Nanobody variants against a gamma-butyrobetaine hydroxylase-like domain

The target is Gamma-butyrobetaine hydroxylase-like N-terminal domain-containing protein.

Target sequence: MSIGNPQPTSLNARTQSRVLEVAFDDGKEFSLPFELLRVSSPSAEVRGHGPGQETLQTGKRDVGIVGIEPVGNYAIKPIFSDQHSSGIFTWDYLYWLGENQAQVWQEYLEKLQAAGFAGETGRDAPMPVKGGGSCGTKH

Starting nanobody, numbered sequentially along the chain: QLQLVESGGGLVQAGGSLRLSCTASGSTKRMGWFRQGPGKEREFVASIIWSFGITMYVDSVKGRFTISRDNAKNTLYLQMNSLKSEDTAVYYCAASDSYDLDDWDHWGKGTRVTVSS

Computed backbone of the complex, before any changes:
């Protein structure tokens, strides 16, 4: 018999302060910055297709959430203001982010520094243009 | 056209309770309550994602108001406890055909709540 994980009871997207407040049925409440959610999105755009293929997300300081779509009964798909909507955030992942957000954020800042950004400038830097996009015409 | 019919408004003394109802003529993705106080703009109160039953609240009502639904009756409820004079308003039921947080497509005619000191 599977033991159920904590289930959410409320979600509140605070658009002015840019945090997602989430409450769970075990009494835990988390305030998750939209930027944290965006840069930690469990999507192919962010994680790639395997370990070591992650794409460092930059320029997301002011990202908003403009919609929240349910996925089955186990997840949400936030619709971000930069048009990112491919991340499926399970209840388990949201809970884990809530419990680990300081560590996750620190690791993100370390990745920015390792990529050569001074201070927090990577939070404001545009995403690099990638070859082989929808155009597909590079040679 | 989705029809929304509110009921349950009335006069109540501060500290009292009321339960509002809104019956929908069909299914929708989200439903919620808005209110408009005297001389004020319409403001969000609470909402529910219909399939999940997951709720959102404005801070001023959190812990006092409870939004809920009866899926079999297509009916949305707002249980309002510990009412204060600033809760005096016309309360509107709303529904949305999308998960966009600001997109509200259908509106009821409203039900008046008056909280007297």
């Amino acid at each position: 018999m599977s033991i159920g994980n904590p289930q959410p009871t409320s979600l509140n997207a605070r658009t002015q302060s840019r945090v997602l407040e989430v409450a769970f049925d075990d009494g835990k409440e988390f305030s998750l910055p939209f930027e944290l959610l965006r840069v930690s999105s469990p999507s192919a755009e962010v994680r790639g297709h395997g370990p070591g293929q992650e794409t460092l997300q930059t320029g997301k300081r002011d990202v908003g959430i403009v919609g929240i779509e349910p996925v089955g009964n186990y997840a949400i798909k936030p619709i971000f203001s930069d048009q990112h909507s491919s991340g499926i955030f399970t209840w388990d992942y949201l809970y884990w982010l809530g419990e680990n957000q300081a560590q996750v954020w620190q690791e993100y800042l370390e990745k920015l520094q390792a990529a050569g950004f001074a201070g927090e400038t990577g939070r404001d830097a545009p995403m690099p243009v990638k070859g082989g996009g929808s155009c597909g015409t590079k040679h | 056209q989705l029809q929304l019919v509110e009921s349950g408004g009335g006069l109540v003394q501060a500290g009292g309770s009321l339960r509002l109802s809104c019956t929908a003529s069909g299914s929708t993705k989200r439903m919620g309550w808005f209110r408009q106080g005297p001389g004020k703009e319409r403001e969000f109160v609470a909402s529910i994602i219909w399939s999940f039953g997951i709720t959102m609240y404005v801070d001023s009502v959190k812990g006092r108001f409870t939004i809920s639904r009866d899926n079999a009756k297509n009916t949305l409820y707002l249980q309002m406890n510990s009412l204060k004079s600033e809760d005096t308003a016309v309360y509107y039921c709303a529904a949305s055909d999308s998960y966009d947080l600001d997109d509200w497509d259908h509106w009821g005619k409203g039900t008046r709540v008056t909280v007297s000191s």

The structures and effects described here are computed predictions, plausible but untested by experiment.

Variant 1. Substituting Phe52→Arg and Tyr99→Met in the starting nanobody is predicted to weaken binding greatly. In the starting design, Phe52 rests against target Pro70, Gly72, Asn73 and Trp91, while Tyr99 lies along target Ile68, Glu69 and Pro70, its backbone hydrogen-bonded to that of Ile68. The variant cannot be placed reliably, so its contacts are unknown. Removing both rings around Pro70 plausibly costs nonpolar contact, and the starting design remains the current lead.

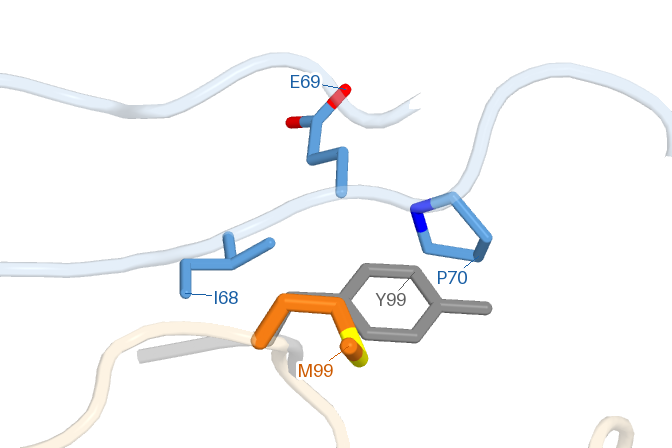
Binder Tyr99→Met beside target Ile68, Glu69 and Pro70, with the old side chain gray, the new one orange and target residues blue. Here and below, any dashes link polar atoms that lie close in one sampled model; some don't hold up in repeat predictions, and the text doesn't count them.

Variant 2. Together, Ile49→Tyr, Ile54→Asn and Tyr99→His are predicted to weaken binding sharply. In the current lead, Ile49 touches target Pro70, and Ile54 sits among target Pro8, Ser10, Leu11 and Trp91. A polar asparagine probably suits that largely hydrophobic patch poorly, but with simultaneous changes and no dependable structure, no single cause can be assigned.

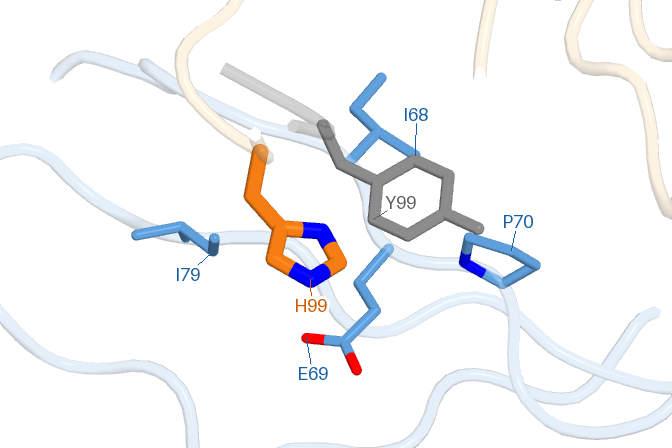
Binder Tyr99→His, overlaid on the earlier design's pose, near target Ile68, Glu69, Pro70 and Ile79.

Variant 3. The pair Phe52→Tyr and Tyr99→Phe is predicted to weaken binding. Both positions stay aromatic: a hydroxyl is added to the ring beside target Trp91 and removed from the ring along target Ile68 to Pro70. Either change could matter, and the modelled complex is too uncertain to show how.

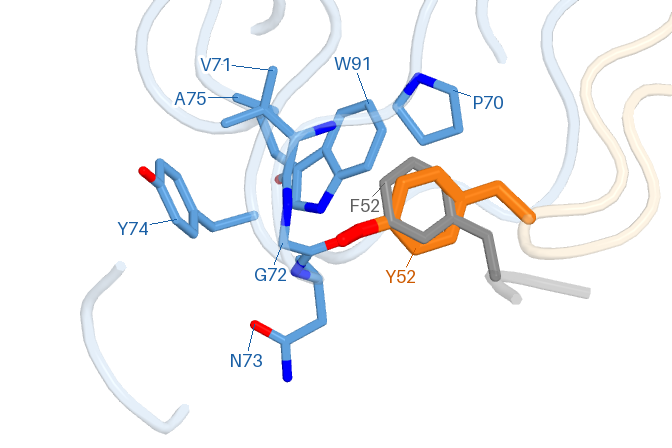
Binder Phe52→Tyr with target Pro70 through Ala75 and Trp91.

Variant 4. With Ile49→Tyr, Ile54→Thr and Tyr99→Leu, binding is predicted to weaken substantially. Tyrosine adds bulk where Ile49 meets target Pro70, threonine offers less nonpolar surface to target Leu11 and Trp91, and leucine lacks the flat face of Tyr99. Any of these might contribute, though no trustworthy arrangement emerges to distinguish them.

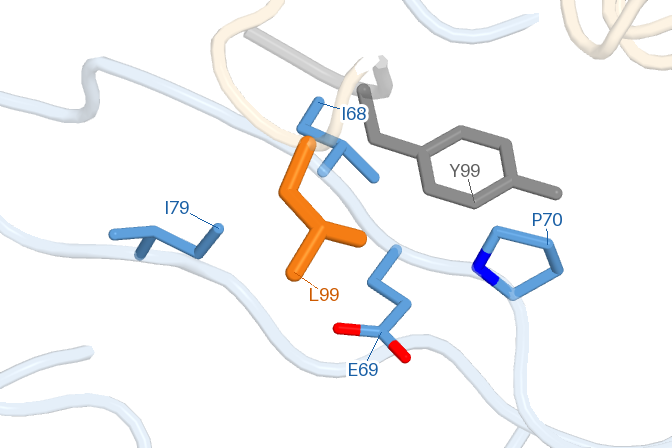
Binder Tyr99→Leu, superimposed on the earlier design's pose, with target Ile68, Glu69, Pro70 and Ile79.

Variant 5. On its own, Leu101→Ile is predicted to weaken binding. Leu101 lies against target Val66 and Gly67 and makes a main-chain hydrogen bond with Val66. Isoleucine is the same size but branches closer to the backbone, which may disturb that close approach. The variant's position on the target is uncertain, but the result suggests that shape matters here as well as hydrophobicity.

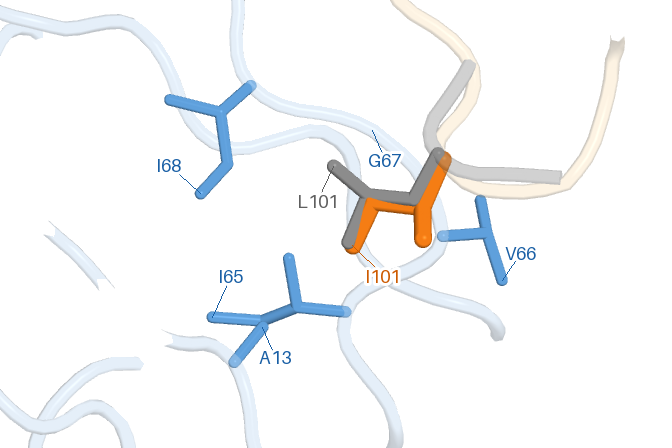
Binder Leu101→Ile near target Ala13 and Ile65 through Ile68.

Variant 6. The single substitution Tyr99→Ser is predicted to weaken binding severely. Serine could in principle keep the backbone hydrogen bond to target Ile68, but it is too small to cover Ile68, Glu69 and Pro70 as the ring does. No reliable complex forms in the model, consistent with that side chain helping to hold the nanobody in place.

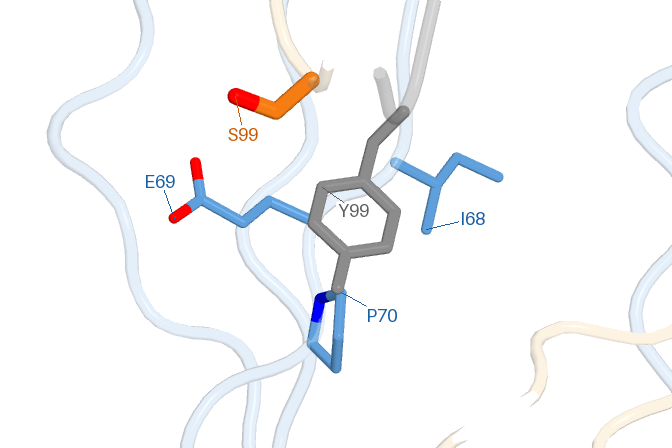
Binder Tyr99→Ser, laid onto the earlier design's pose, beside target Ile68, Glu69 and Pro70.

Variant 7. Combining Phe52→Arg, Tyr99→Glu and Asp100→Tyr is predicted to weaken binding greatly. Charged side chains replace both rings that meet target Pro70, a likely source of the loss. Asp100 only grazes target Val66 and Gly67, and without a credible placement the effect of tyrosine there cannot be read.

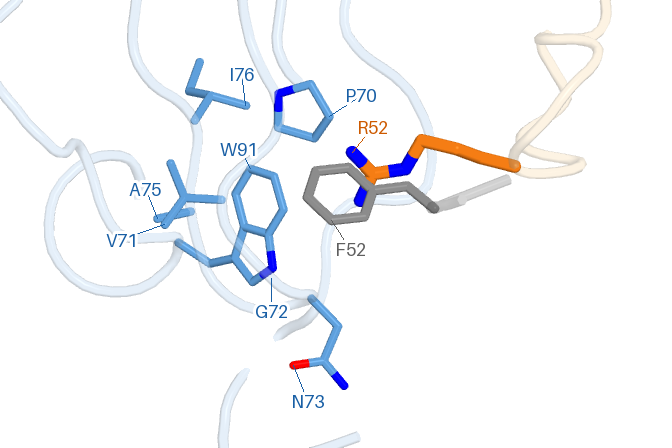
Binder Phe52→Arg among target residues including Pro70, Gly72, Asn73 and Trp91.

Variant 8. Phe52→Trp with Thr55→Leu is predicted to leave binding about unchanged. Trp52 keeps contact with target Pro70 and Trp91, reaches Ile76 and hydrogen-bonds to the Gly72 backbone, but gives up packing against Asn73. Leu55 retains the main-chain bond to target Leu11 and adds contact with Ser10. The new contacts bring no evident net gain, so the starting design is still the current lead.

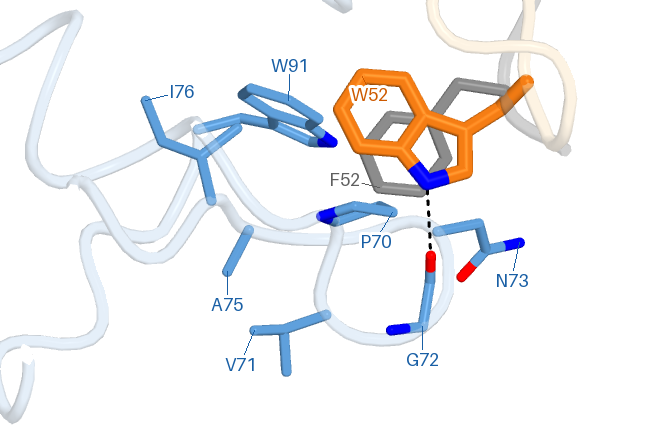
Binder Phe52→Trp with target residues including Pro70, Gly72, Ile76 and Trp91.

Variant 9. The substitution Asp100→Leu is predicted to strengthen binding. Where aspartate merely brushes target Val66 and Gly67, leucine settles against Val66 and Ile79. These aliphatic side chains probably suit a nonpolar neighbour better than a carboxylate, which is costly to withdraw from water. This variant becomes the current lead.

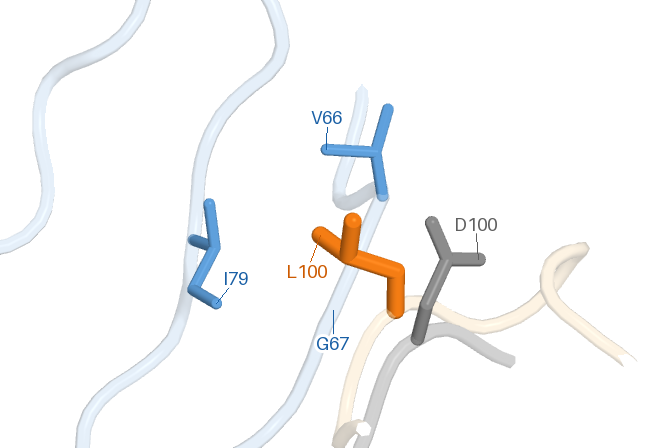
Binder Asp100→Leu beside target Val66, Gly67 and Ile79.

Variant 10. Introducing Tyr99→Met into the current lead is predicted to weaken binding sharply. Methionine is hydrophobic and fairly long, but a flexible chain apparently cannot replace the ring along target Ile68, Glu69 and Pro70. Even with Leu100 present, the binding arrangement becomes uncertain.

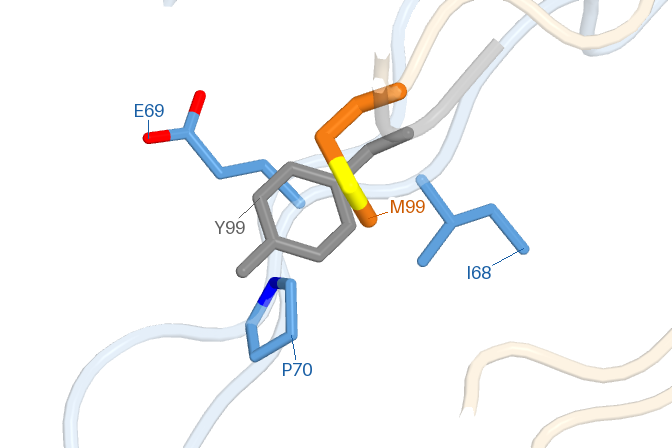
Binder Tyr99→Met next to target Ile68, Glu69 and Pro70.

Variant 11. After Ile49→Glu, binding is predicted to weaken. Both side chains touch target Pro70, so the contacts alone do not explain the difference. One possibility is the cost of holding a charge against a nonpolar proline ring with no compensating partner.

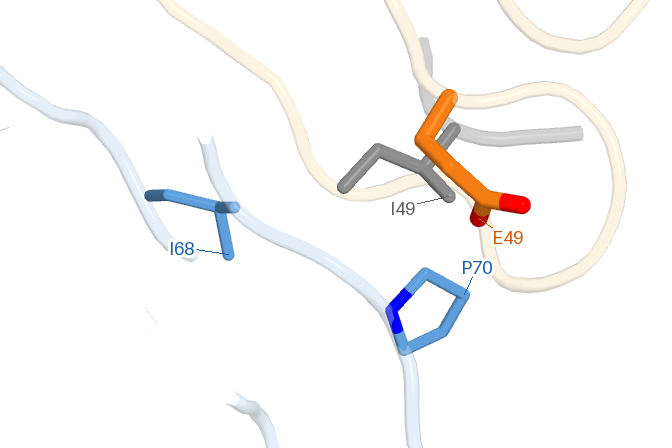
Binder Ile49→Glu near target Ile68 and Pro70.

Variant 12. Phe52→Ile, Ile54→Leu and Asp102→Glu are jointly predicted to strengthen binding. Ile52 keeps target Pro70 and Trp91 while letting go of Gly72 and Asn73. Ile54, which in the Leu100 design meets only target Leu11 and Trp91, gives way to a leucine that also reaches Pro8, Thr9 and Ser10. Position 102 makes no consistent target contact before or after. A better combined fit around Trp91 is plausible, although no substitution is isolated. All three pass into the current lead.

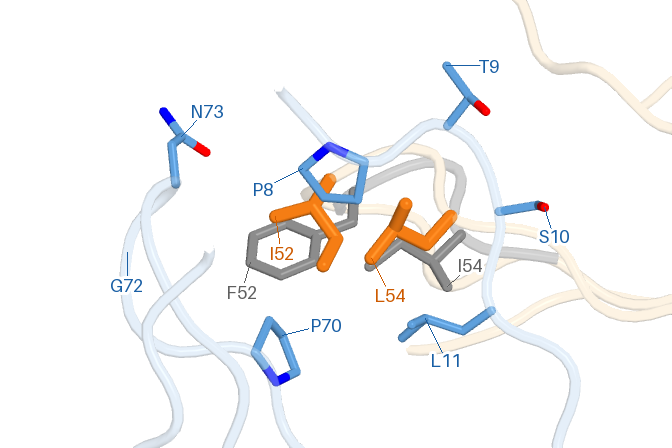
Binder Ile54→Leu and Phe52→Ile with target Pro8 through Leu11, Pro70, Gly72 and Asn73.

Variant 13. Making both Ile52→Trp and Leu54→Phe is predicted to weaken binding greatly. Trp52 retains only target Pro70, and Phe54 only target Pro8 and Leu11, so both lose Trp91. Because tryptophan is tolerated beside Ile54 in variant 8, the trouble may lie with Phe54 or with two large rings crowding each other.

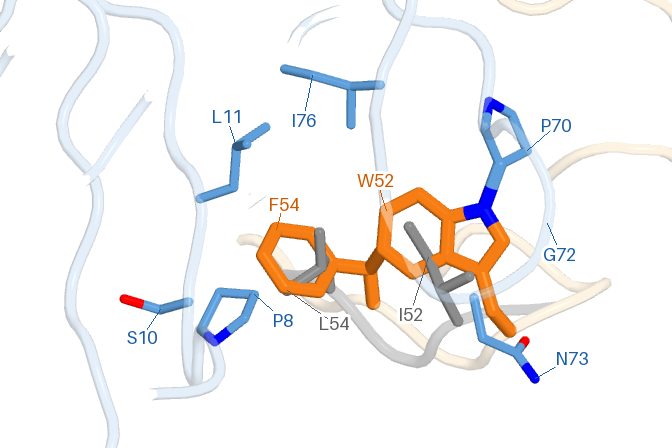
Binder Leu54→Phe and Ile52→Trp among target residues including Pro8, Leu11 and Pro70.

Variant 14. For Ile49→Leu with Leu54→Pro, the prediction is much weaker binding. Ile49 rests on target Ile68 and Pro70, whereas Leu49 only skims Leu11 and Ile68. Pro54 keeps target Ser10 and Leu11 but loses Pro8, Thr9 and Trp91. Binder Met56 also leaves target Ile68, while binder Thr55 gains a backbone hydrogen bond with target Thr9. The lost packing seems to outweigh that bond.

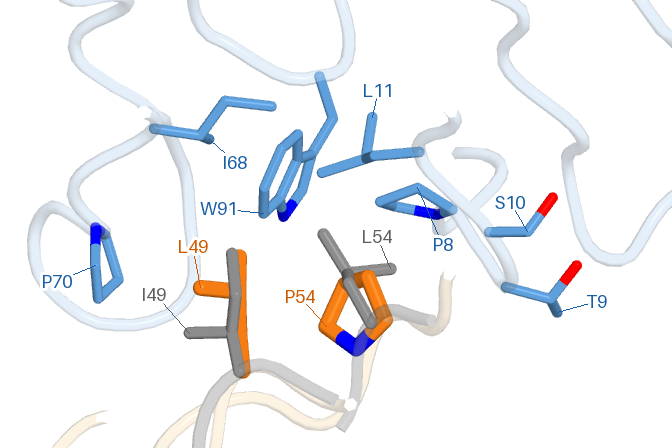
Binder Leu54→Pro and Ile49→Leu with target Pro8 through Leu11, Ile68, Pro70 and Trp91.

Variant 15. The set Ser51→Ala, Met56→Tyr and Leu100→Asp is predicted to weaken binding substantially. Position 51 hardly meets the target in either form. Met56 lies against target Leu11 and Ile68, but Tyr56 contacts Asn12 instead. Asp100 gives up the packing on target Val66 and Ile79, reversing variant 9, which probably accounts for part of the loss.

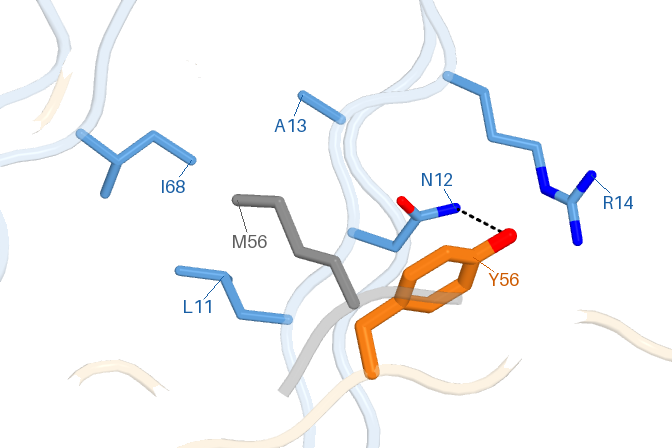
Binder Met56→Tyr beside target Leu11 through Arg14 and Ile68.

Variant 16. With Leu54→Ile and Thr55→Ala, binding is predicted to strengthen. Ile54 keeps target Pro8, Ser10, Leu11 and Trp91, though no longer Thr9. Ala55 now pairs its backbone with target Thr9 as well as Leu11. Further along, binder Tyr57 gains a backbone hydrogen bond to target Arg14, and binder Lys62 a salt bridge with target Glu29. The two substitutions may let this segment lie more closely along the target strand, and both are carried into the current lead.

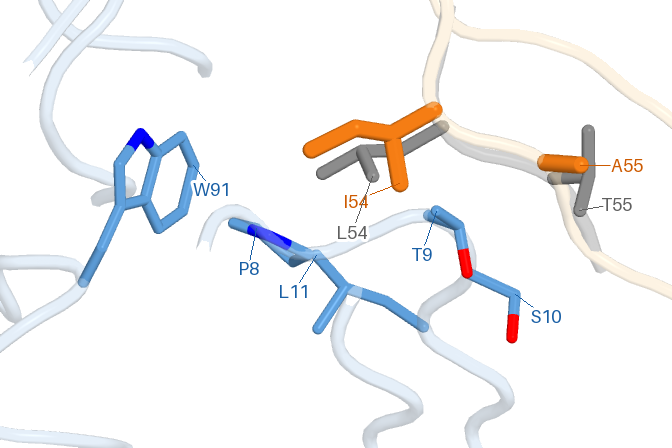
Binder Leu54→Ile and Thr55→Ala with target Pro8 through Leu11 and Trp91.

Variant 17. Ala55→Tyr together with Tyr99→Ala is predicted to weaken binding severely. Tyr55 keeps the backbone bond to target Leu11 but loses the one to Thr9. Ala99 still bonds to the target Ile68 backbone, yet packs only against Glu69, losing Ile68 and Pro70. The missing ring fits the earlier results at position 99, though Tyr55 may add to the cost.

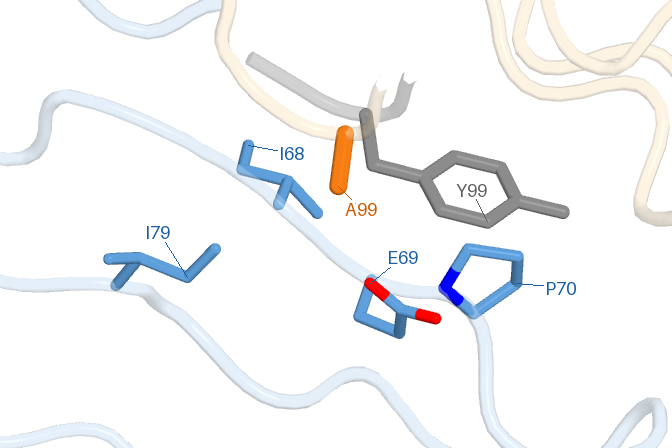
Binder Tyr99→Ala near target Ile68, Glu69, Pro70 and Ile79.

Variant 18. Alone, Ile54→Tyr is predicted to weaken binding greatly. Tyrosine still meets target Pro8, Leu11 and Trp91 but loses Ser10. Binder Ala55 loses its backbone bond with target Thr9, and binder Met56 picks up contact with target Asn12. The ring appears too bulky for this site and may displace the adjoining backbone.

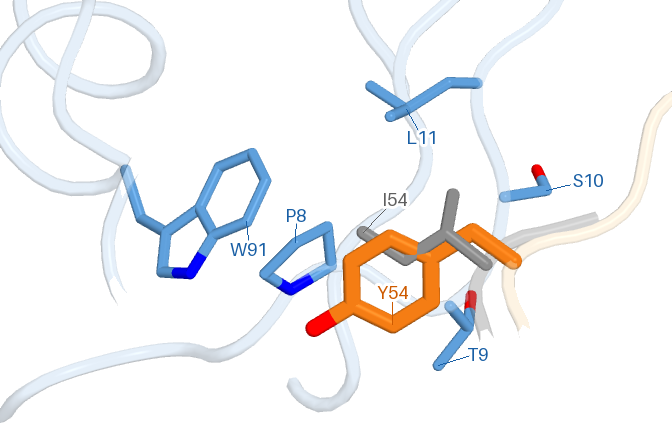
Binder Ile54→Tyr beside target Pro8 through Leu11 and Trp91.

The best design overall is variant 16, which differs from the start by Phe52→Ile, Thr55→Ala, Asp100→Leu and Asp102→Glu. Its interface is modelled with confidence, and it is predicted to bind far more strongly than the starting nanobody.

Final sequence: QLQLVESGGGLVQAGGSLRLSCTASGSTKRMGWFRQGPGKEREFVASIIWSIGIAMYVDSVKGRFTISRDNAKNTLYLQMNSLKSEDTAVYYCAASDSYLLEDWDHWGKGTRVTVSS

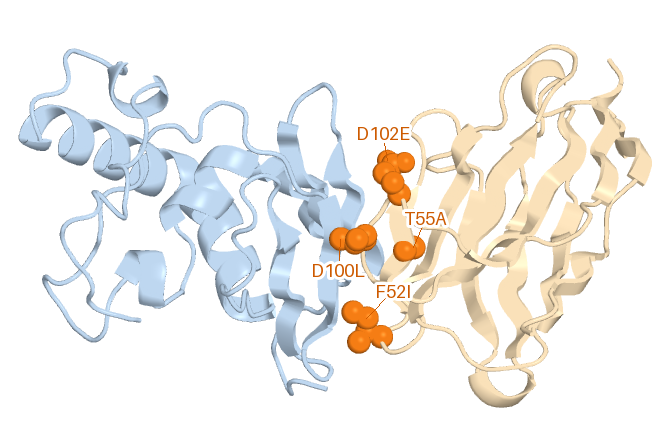
The whole final complex, with the target pale blue, the binder pale orange and side chains that differ from the start as orange spheres.

The predictions favor a binder that hydrogen-bonds along two target strands and covers the nonpolar surface around them. Along target Val66 to Pro70, they favor tyrosine at binder position 99, leucine at 100 to reach target Val66 and Ile79, and leucine at 101. Binder Ile49 and Met56 add hydrophobic contact with target Ile68.

Around target Trp91, the predictions favor medium-sized aliphatic residues: isoleucine at binder position 52, where phenylalanine or tryptophan can also fit, and isoleucine or leucine at 54. In the best design, Ile54 and a small Ala55 accompany backbone pairing with target Thr9 and Leu11, and binder Tyr57 adds hydrogen bonds to target Asn12 and Arg14. Salt bridges join binder Asp59 to target Arg14 and binder Lys62 to target Glu21 and Glu29, although both binder residues also sit near like charges and neither is varied.

The predictions disfavor serine or methionine at binder position 99, acidic residues at 49 or 100, isoleucine at 101 and tyrosine at 54. Arginine at 52, tyrosine at 56, and phenylalanine, proline or small polar residues at 54 also look unfavorable, though they appear only alongside other substitutions.